# Fitting a nanobody to a CARDB domain

How does a binder grip a surface where threonine-rich strands run beside greasy side chains and positive charges? Polar groups need partners once water is displaced, while nonpolar patches need a matching shape. That is the problem posed by this site on a CARDB domain-containing protein from Bacteria candidate phyla.

The target sequence, possibly one domain of the protein: MPLHGSRLLTVTALLLALPLAEAAADPKLTLTTWRIEPSTVKENQPWTVKLWVGNLGNEAPKKPFTVQVLGCDKEYAKCEKVYATQEIKTGTPDLAPGKLPGREIVMEIKQGLAKGEHFILVVVDAKKDNGDSIRKQVRVPVGFQKF

The starting binder, a 126-residue nanobody: EVQLLESGGGLVQAGDSLRLSCAASGRVSGIALMGWFRQAPGKEREFVAAIVDENGATYYADSVKGRFTISRDNAKNTVYLQMNSLKPEDTAIYYCAAVRPGYSLSGNPRPLMSYWGQGTQVTVSS

Here is the predicted structure of the unmutated complex.
Amino acid sequence: MPLHGSRLLTVTALLLALPLAEAAADPKLTLTTWRIEPSTVKENQPWTVKLWVGNLGNEAPKKPFTVQVLGCDKEYAKCEKVYATQEIKTGTPDLAPGKLPGREIVMEIKQGLAKGEHFILVVVDAKKDNGDSIRKQVRVPVGFQKF
Amino acid sequence: EVQLLESGGGLVQAGDSLRLSCAASGRVSGIALMGWFRQAPGKEREFVAAIVDENGATYYADSVKGRFTISRDNAKNTVYLQMNSLKPEDTAIYYCAAVRPGYSLSGNPRPLMSYWGQGTQVTVSS
């Protein structure tokens, strides 16, 4: 008996009525700055990419994240060689919102490079554990004099 | 040895606008980021806005998006914070900050340096 009347009630209602999940109070990792060490990379010598990762969001990151330095072709179309990879632990004050310069990350690269122009991709949070990843294209001249 | 000089703070009423300036001097070549932070009494310093030198990308705290705009005049090594539709909760000391990586003349890396101005007071009365 009651089921007949409720046909009208199976309406649909609704629409959307929800609040979206609150915009998640997300970390927003950023690459505050980076540099190559030494500033002029020497042919066939080890070298380093040093990064400073900050957080310009409104929450600290809650998950570790992966940083990579990848070797690429000239157009950055294929970036499959892994020069360095590192998991970065979180939960420290240098990754709190708004801290400058942020966490220092040292990516040591034992594989030397031949003389010439090389192209790398620096990837922060490669697995997107704390939001979007950062992908920075970097040109690395090796064996050239300082300009 | 980067020096940051802020100006433009003051007392205004809710709904007003202000424009802060931060002029960088000294070893300004190689500044990678400039930005604004603020600290209200009894609170921790919080991020407001930043501009990255390499590509001019801008970043804003959620609390100021749509009301504040950061911009830069590269010829003057100066960043500006245009603050529109000011609210009493924007009352704070506003600090300019800069981040500068560096190398010695021989190309050896130097420690990363962060620089802070002395701050300028912004007071928004209701």

All structures and outcomes here come from computation, and none from experiment. Numbering runs sequentially along each chain, not by an antibody scheme.

The site's strands contribute target Thr30, Leu31, Thr32, Thr33, Arg35, Trp52 and Lys136, and its loops add Ala24, Lys28, Leu56, Gly98, Leu100 and Pro101. Each round edits the incumbent, the best binder so far, and edits carry forward only when a variant replaces it.

## Round 1

What does E54I/P101R do? Binder Glu54 lies in CDR2 and Pro101 in CDR3, but the starting design has no reliable pose from which to read their contacts.

Result: The variant is inferior by the score. Trading an acid for a hydrocarbon and a rigid ring for a flexible cation leaves the pose uncertain, so contacts cannot explain the decline.

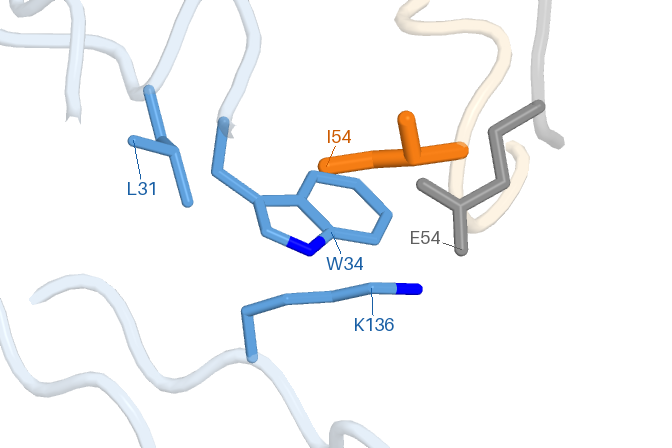
E54I near target Leu31, Trp34 and Lys136, with the old side chain gray, the new one orange and target residues blue. Throughout, dashed lines are the polar contacts of just the one model drawn; the discussion ignores those that don't recur across predictions.

## Round 2

How does Y59H/P111I fare? It shrinks an aromatic ring in CDR2 and removes a CDR3 proline, neither with a known target partner.

Result: This pair is predicted to bind worse. The model again fails to settle on a placement, leaving the cause open.

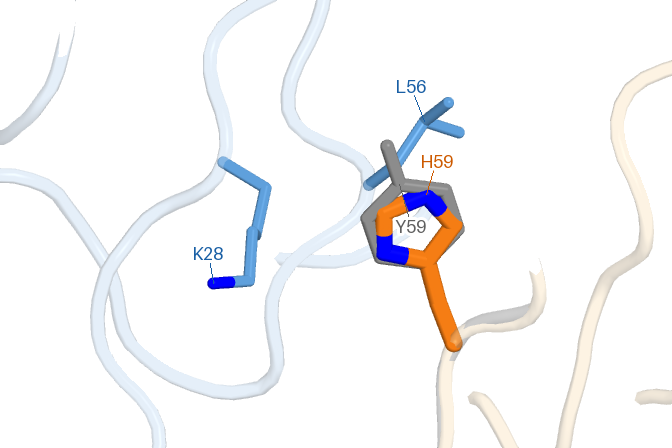
Y59H near target Lys28 and Leu56, with the old binder overlaid on the new pose.

## Round 3

What follows from A32S/L112P? It adds a hydroxyl to CDR1 and a backbone-restraining ring to CDR3. Neither old residue has dependable contacts.

Result: The pair is expected to enhance affinity greatly and becomes the incumbent. A clear pose emerges: binder Ser32 hydrogen-bonds to the backbone of target Thr32 and rests against Thr33, while binder Pro112 packs against target Thr33, Trp52 and Pro101. Serine can satisfy an exposed strand backbone, and proline may both stiffen its loop and suit a patch of rings. Either edit, or both, could be responsible.

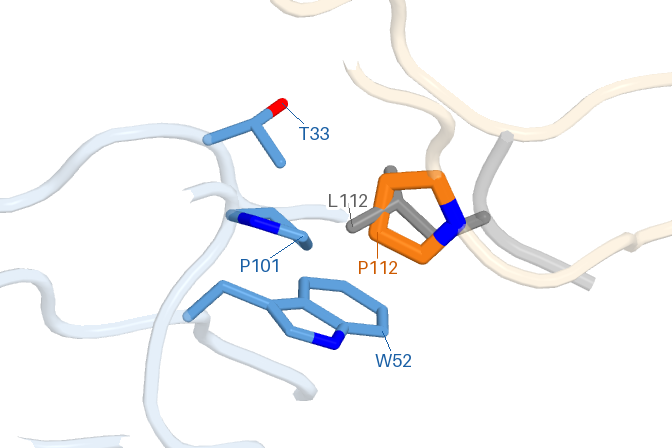
L112P beside target Thr33, Trp52 and Pro101.

## Round 4

What is the effect of L33I/G102Q? Binder Leu33 in CDR1 leans on target Thr32, and the backbone of Gly102 in CDR3 hydrogen-bonds to target Arg35.

Result: These edits are expected to reduce affinity. Ile33 keeps the contact with target Thr32, but Gln102 only grazes Arg35. Glycine may permit a backbone shape needed for the lost bond, though isoleucine's different branching could also contribute.

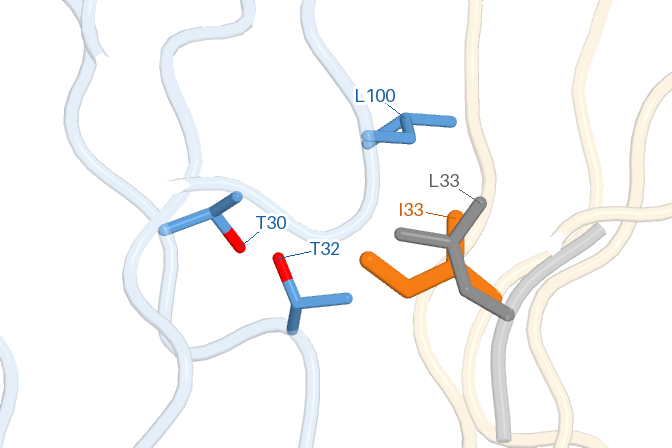
L33I with target Thr30, Thr32 and Leu100.

## Round 5

What happens when P109W/P112W puts two tryptophans in CDR3? Binder Pro109 brushes target Arg35 and Glu37, while Pro112 sits against target Thr33, Trp52 and Pro101.

Result: The variant is predicted to bind far worse, and its pose becomes unreliable. Two bulky rings may crowd the interface, and losing both prolines may loosen the loop.

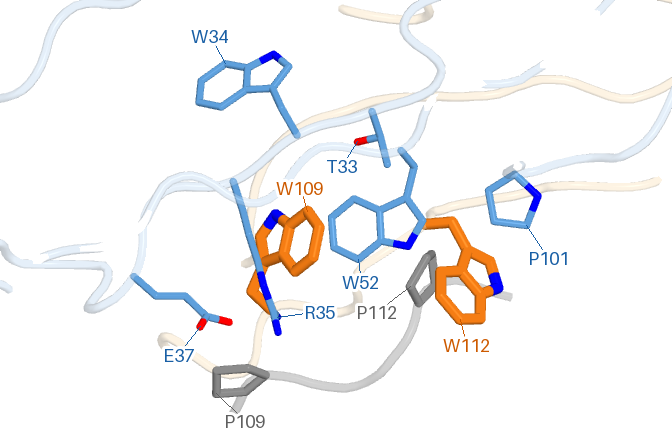
P112W and P109W among target Thr33, Trp34, Arg35, Glu37, Trp52 and Pro101.

## Round 6

How does E54V/P109Q compare? Binder Glu54 forms a salt bridge with target Lys136, and Pro109 lightly touches target Arg35 and Glu37.

Result: Predicted affinity is about the same, and the incumbent stays. Val54 packs against target Leu31, Trp34 and Lys136, while Gln109 skims Glu37 and Lys50. Other contacts shuffle: binder Val99, for example, moves from target Pro101 to Thr32. Nonpolar packing may compensate for the missing salt bridge.

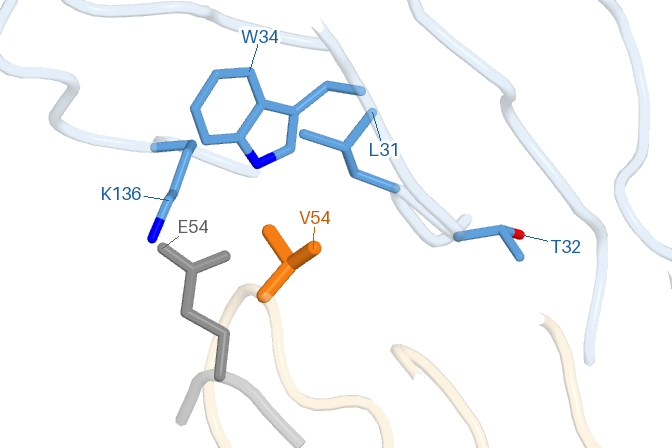
E54V near target Leu31, Thr32, Trp34 and Lys136, with the old binder overlaid on the new pose.

## Round 7

What comes of enlarging two residues with S32H/V52L? Binder Ser32 bonds to the backbone of target Thr32 and packs against Thr33. Val52 in CDR2 grazes target Thr30 and Leu31.

Result: By the score, the variant is inferior. His32 still packs against target Thr33 but now hydrogen-bonds there too, giving up the Thr32 backbone. Leu52 merely brushes Leu31. The backbone bond may call for serine's short reach, although the edits are not separated.

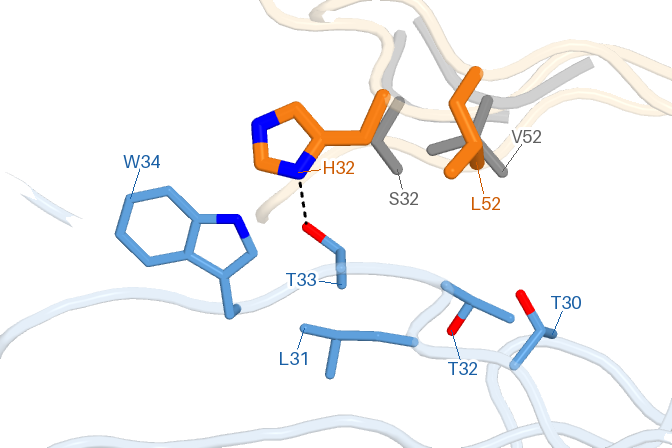
S32H and V52L along target Thr30, Leu31, Thr32, Thr33 and Trp34.

## Round 8

What does A50T/E54D change? In CDR2, binder Ala50 just reaches target Leu56, and Glu54 pairs with target Lys136.

Result: The design is predicted to bind worse. Yet Thr50 packs against target Leu56 and Asp54 retains the salt bridge, so the contacts do not account for the loss.

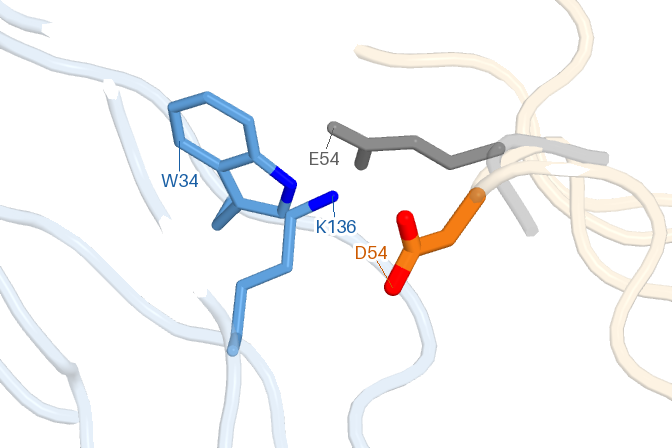
E54D beside target Trp34 and Lys136.

## Round 9

Where does A50T/P112L lead? It alters binder Ala50, at the edge of target Leu56, and restores the original leucine where Pro112 meets target Thr33, Trp52 and Pro101.

Result: A large reduction in affinity is expected, and no dependable pose remains. Since Thr50 allowed a pose in round 8, losing the proline is the likelier cause. Ser32 is still present, so it does not secure the pose here.

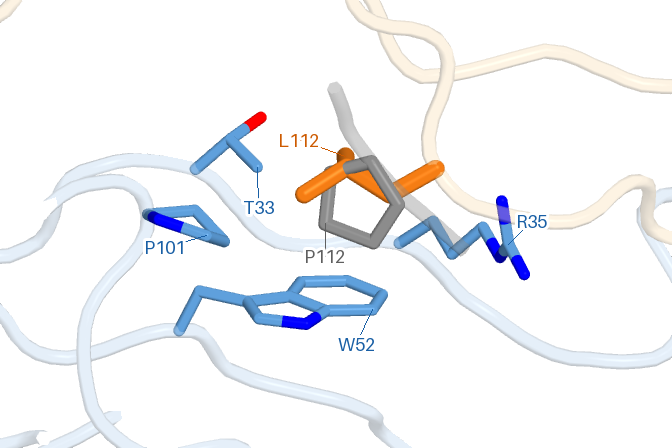
P112L with target Thr33, Arg35, Trp52 and Pro101.

## Round 10

How does CDR3 respond to S106G/P109Y? Binder Ser106 has no lasting target contact, and Pro109 only skims target Arg35 and Glu37.

Result: This variant is superior by the score and takes over as incumbent. Tyr109 packs against target Arg35, although binder Arg110 loses its backbone hydrogen bond to that residue. An aromatic face suits arginine's flat, charged group, which may explain the gain. Gly106 makes no steady contact but could help the loop bend.

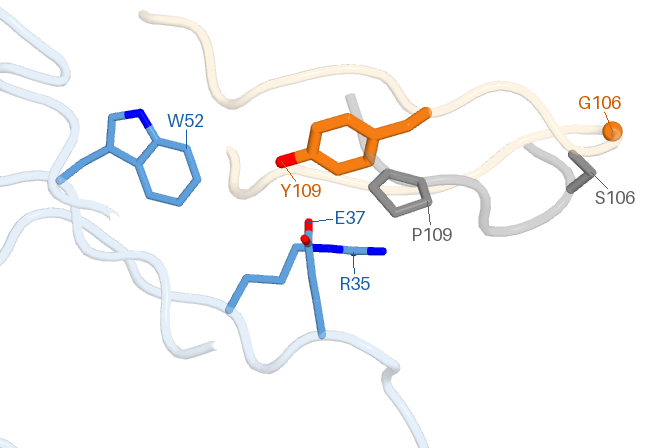
P109Y and S106G, shown with target Arg35, Glu37 and Trp52.

## Round 11

What about Y59N/Y109F? Binder Tyr59 lies against target Thr30 and Leu56, and Tyr109 against target Arg35.

Result: The pair is expected to enhance affinity, making it the new incumbent. Asn59 hydrogen-bonds to target Lys28 and packs against Lys28 and Leu56, while binder Asp62 loses its salt bridge to Lys28. Phe109 contacts both target Arg35 and Trp52. A small amide suits the lysine, and dropping the hydroxyl may let the ring settle nearer the tryptophan. How the credit divides is unknown.

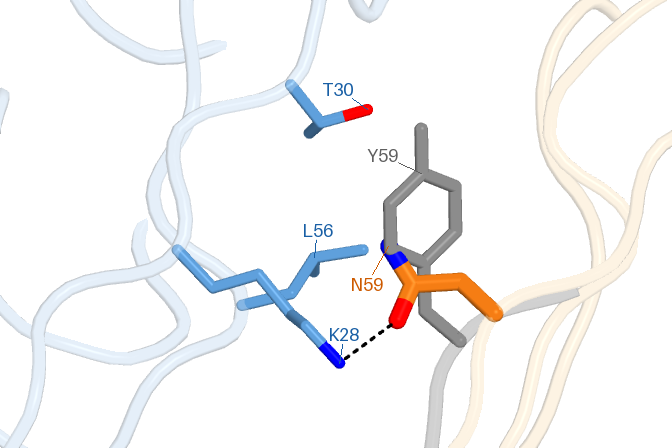
Y59N near target Lys28, Thr30 and Leu56.

## Round 12

What does V52Y/S114D bring? Binder Val52 lightly touches target Thr30, Leu31 and Leu56. Ser114 in CDR3 packs against target Leu100 and hydrogen-bonds to its backbone.

Result: Predicted binding is far worse, with no trustworthy pose. Aspartate cannot donate a hydrogen bond as serine can, and it puts charge beside a leucine. This round alone cannot exclude tyrosine's bulk as the cause.

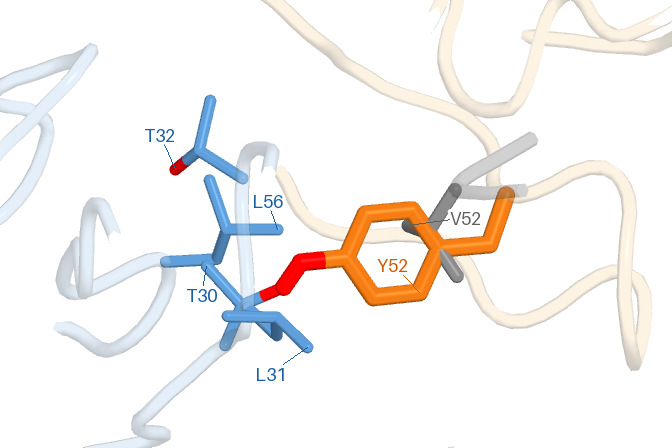
V52Y with target Thr30, Leu31, Thr32 and Leu56.

## Round 13

How does V52Y/S104Y perform? Binder Val52 grazes target Thr30, Leu31 and Leu56, and Ser104 in CDR3 grazes target Arg35.

Result: The score is essentially unchanged, so neither edit is kept. Tyr52 hydrogen-bonds to target Thr30, Tyr104 does so to Glu37, and binder Val99 picks up target Thr32. The new bonds may simply replace bonds to water. Tyr52 is tolerated here, which points to S114D in round 12.

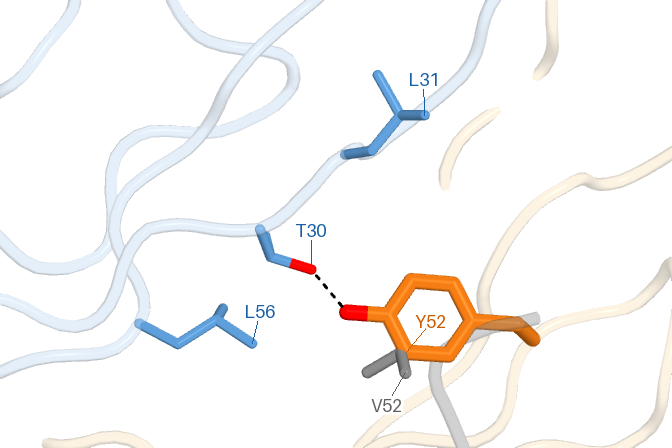
V52Y beside target Thr30, Leu31 and Leu56.

## Round 14

What happens with two aspartates, S32D/S114D? Binder Ser32 and Ser114 hydrogen-bond to the target backbone at Thr32 and Leu100, respectively.

Result: The variant is far inferior by the score. Asp32 bonds to target Thr33 instead, and Asp114 touches Leu100 without a hydrogen bond. Binder Asp62 regains target Lys28 and Val99 reaches target Thr32, but these do not compensate. Both backbone bonds are gone, and partly buried charges probably add a cost.

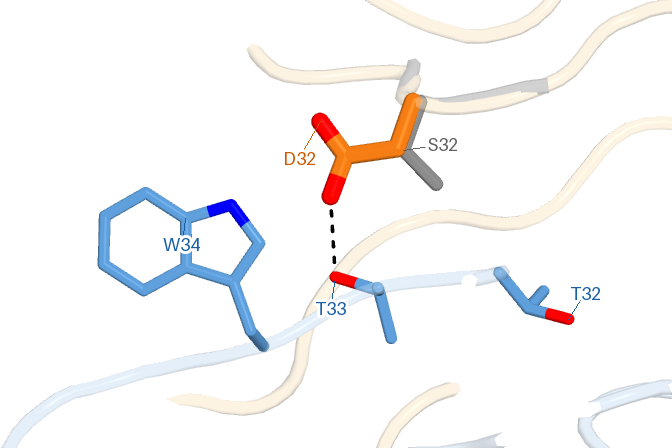
S32D next to target Thr32, Thr33 and Trp34.

## Round 15

What is the outcome of N55D/S104Y? Binder Asn55 in CDR2 has no regular target partner, and Ser104 just reaches target Arg35.

Result: Little change in affinity is predicted, and the incumbent remains. Tyr104 packs against target Arg35 and Asp55 brushes Lys136, while binder Glu54 loses its salt bridge to that lysine. Gains and losses may cancel. As in round 6, the bridge appears replaceable.

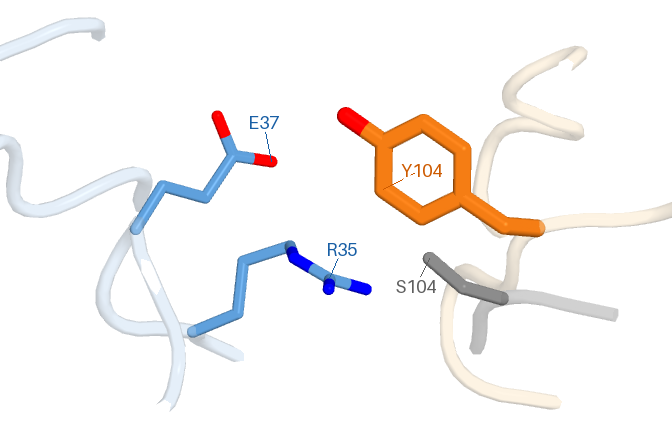
S104Y near target Arg35 and Glu37.

## Round 16

How does L33R/V99I fare? Binder Leu33 packs against target Thr32, and Val99 in CDR3 against target Leu100 and Pro101.

Result: The edits are expected to reduce affinity sharply, and the pose is no longer reliable. Arginine brings a long, charged chain to a packing position, a plausible cause, though isoleucine's extra carbon could also crowd the target loop.

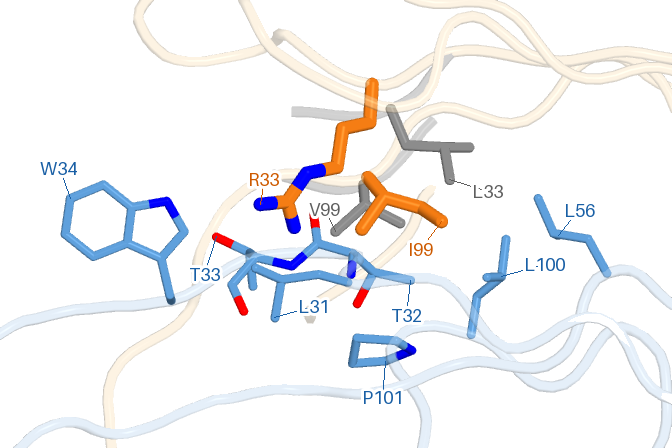
V99I and L33R with target Leu31, Thr32, Thr33, Trp34, Leu56, Leu100 and Pro101, the variant overlaid on the earlier design's pose.

## Round 17

What results from L33Y/P112I? Binder Leu33 rests on target Thr32, and Pro112 on target Thr33, Trp52 and Pro101.

Result: This design is predicted to bind much worse. Tyr33 adds a contact with target Leu100, and binder Val99 gains target Thr32. However, Ile112 keeps only target Trp52 and Pro101, and binder Phe109 loses Trp52. Proline may organize the loop in a way that hydrophobic bulk cannot, though Tyr33 may share the blame.

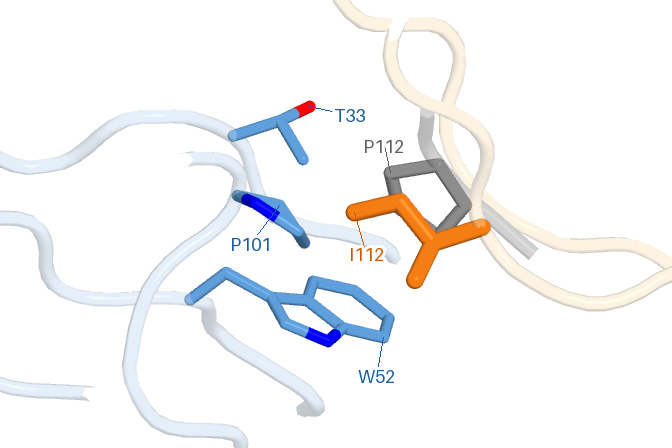
P112I beside target Thr33, Trp52 and Pro101.

## What this target wants

The best design comes from round 11. It carries A32S/Y59N/S106G/P109F/L112P, has a confidently modelled interface and is predicted to bind far better than the start.

Its sequence: EVQLLESGGGLVQAGDSLRLSCAASGRVSGISLMGWFRQAPGKEREFVAAIVDENGATNYADSVKGRFTISRDNAKNTVYLQMNSLKPEDTAIYYCAAVRPGYSLGGNFRPPMSYWGQGTQVTVSS

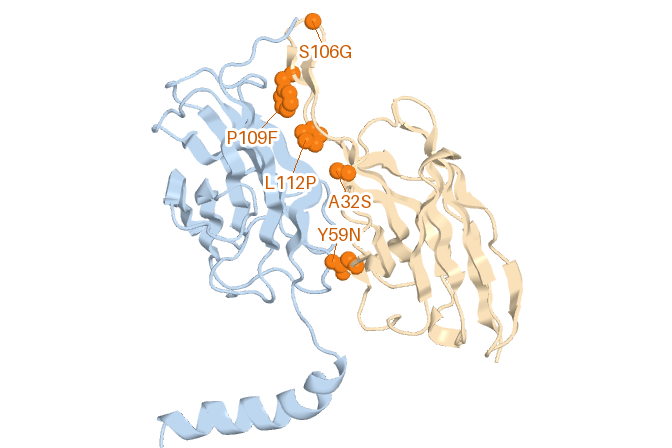
The final complex, with the target pale blue, the binder pale orange and side chains that differ from the start as orange spheres.

The predictions favor proline at binder position 112, against target Thr33, Trp52 and Pro101, with phenylalanine at 109 spanning target Arg35 and Trp52. They favor small hydroxyls at binder 32 and 114, bonding to the target backbone at Thr32 and Leu100, and a compact amide at 59 for target Lys28.

Nonpolar packing supports these contacts. Binder Leu33 meets target Thr32, and Val99 meets target Leu100 and Pro101. From the framework, Phe37 and Trp116 also cover target Leu100, and Phe47 meets target Leu56. The backbone of binder Tyr60 bonds to target Lys28, although binder Lys65 puts a like charge nearby. Binder Glu54 pairs with target Lys136, but this bridge seems negotiable, as do the side chains at binder 52 and 104.

The predictions argue against replacing binder Pro112 or Leu33, putting acid at 32 or 114, or adding bulk at 32. Because edits come in pairs, each warning is an inference. Extra contacts alone do not promise better predicted binding here, so the favored designs preserve the backbone hydrogen bonds and the close fit around the proline.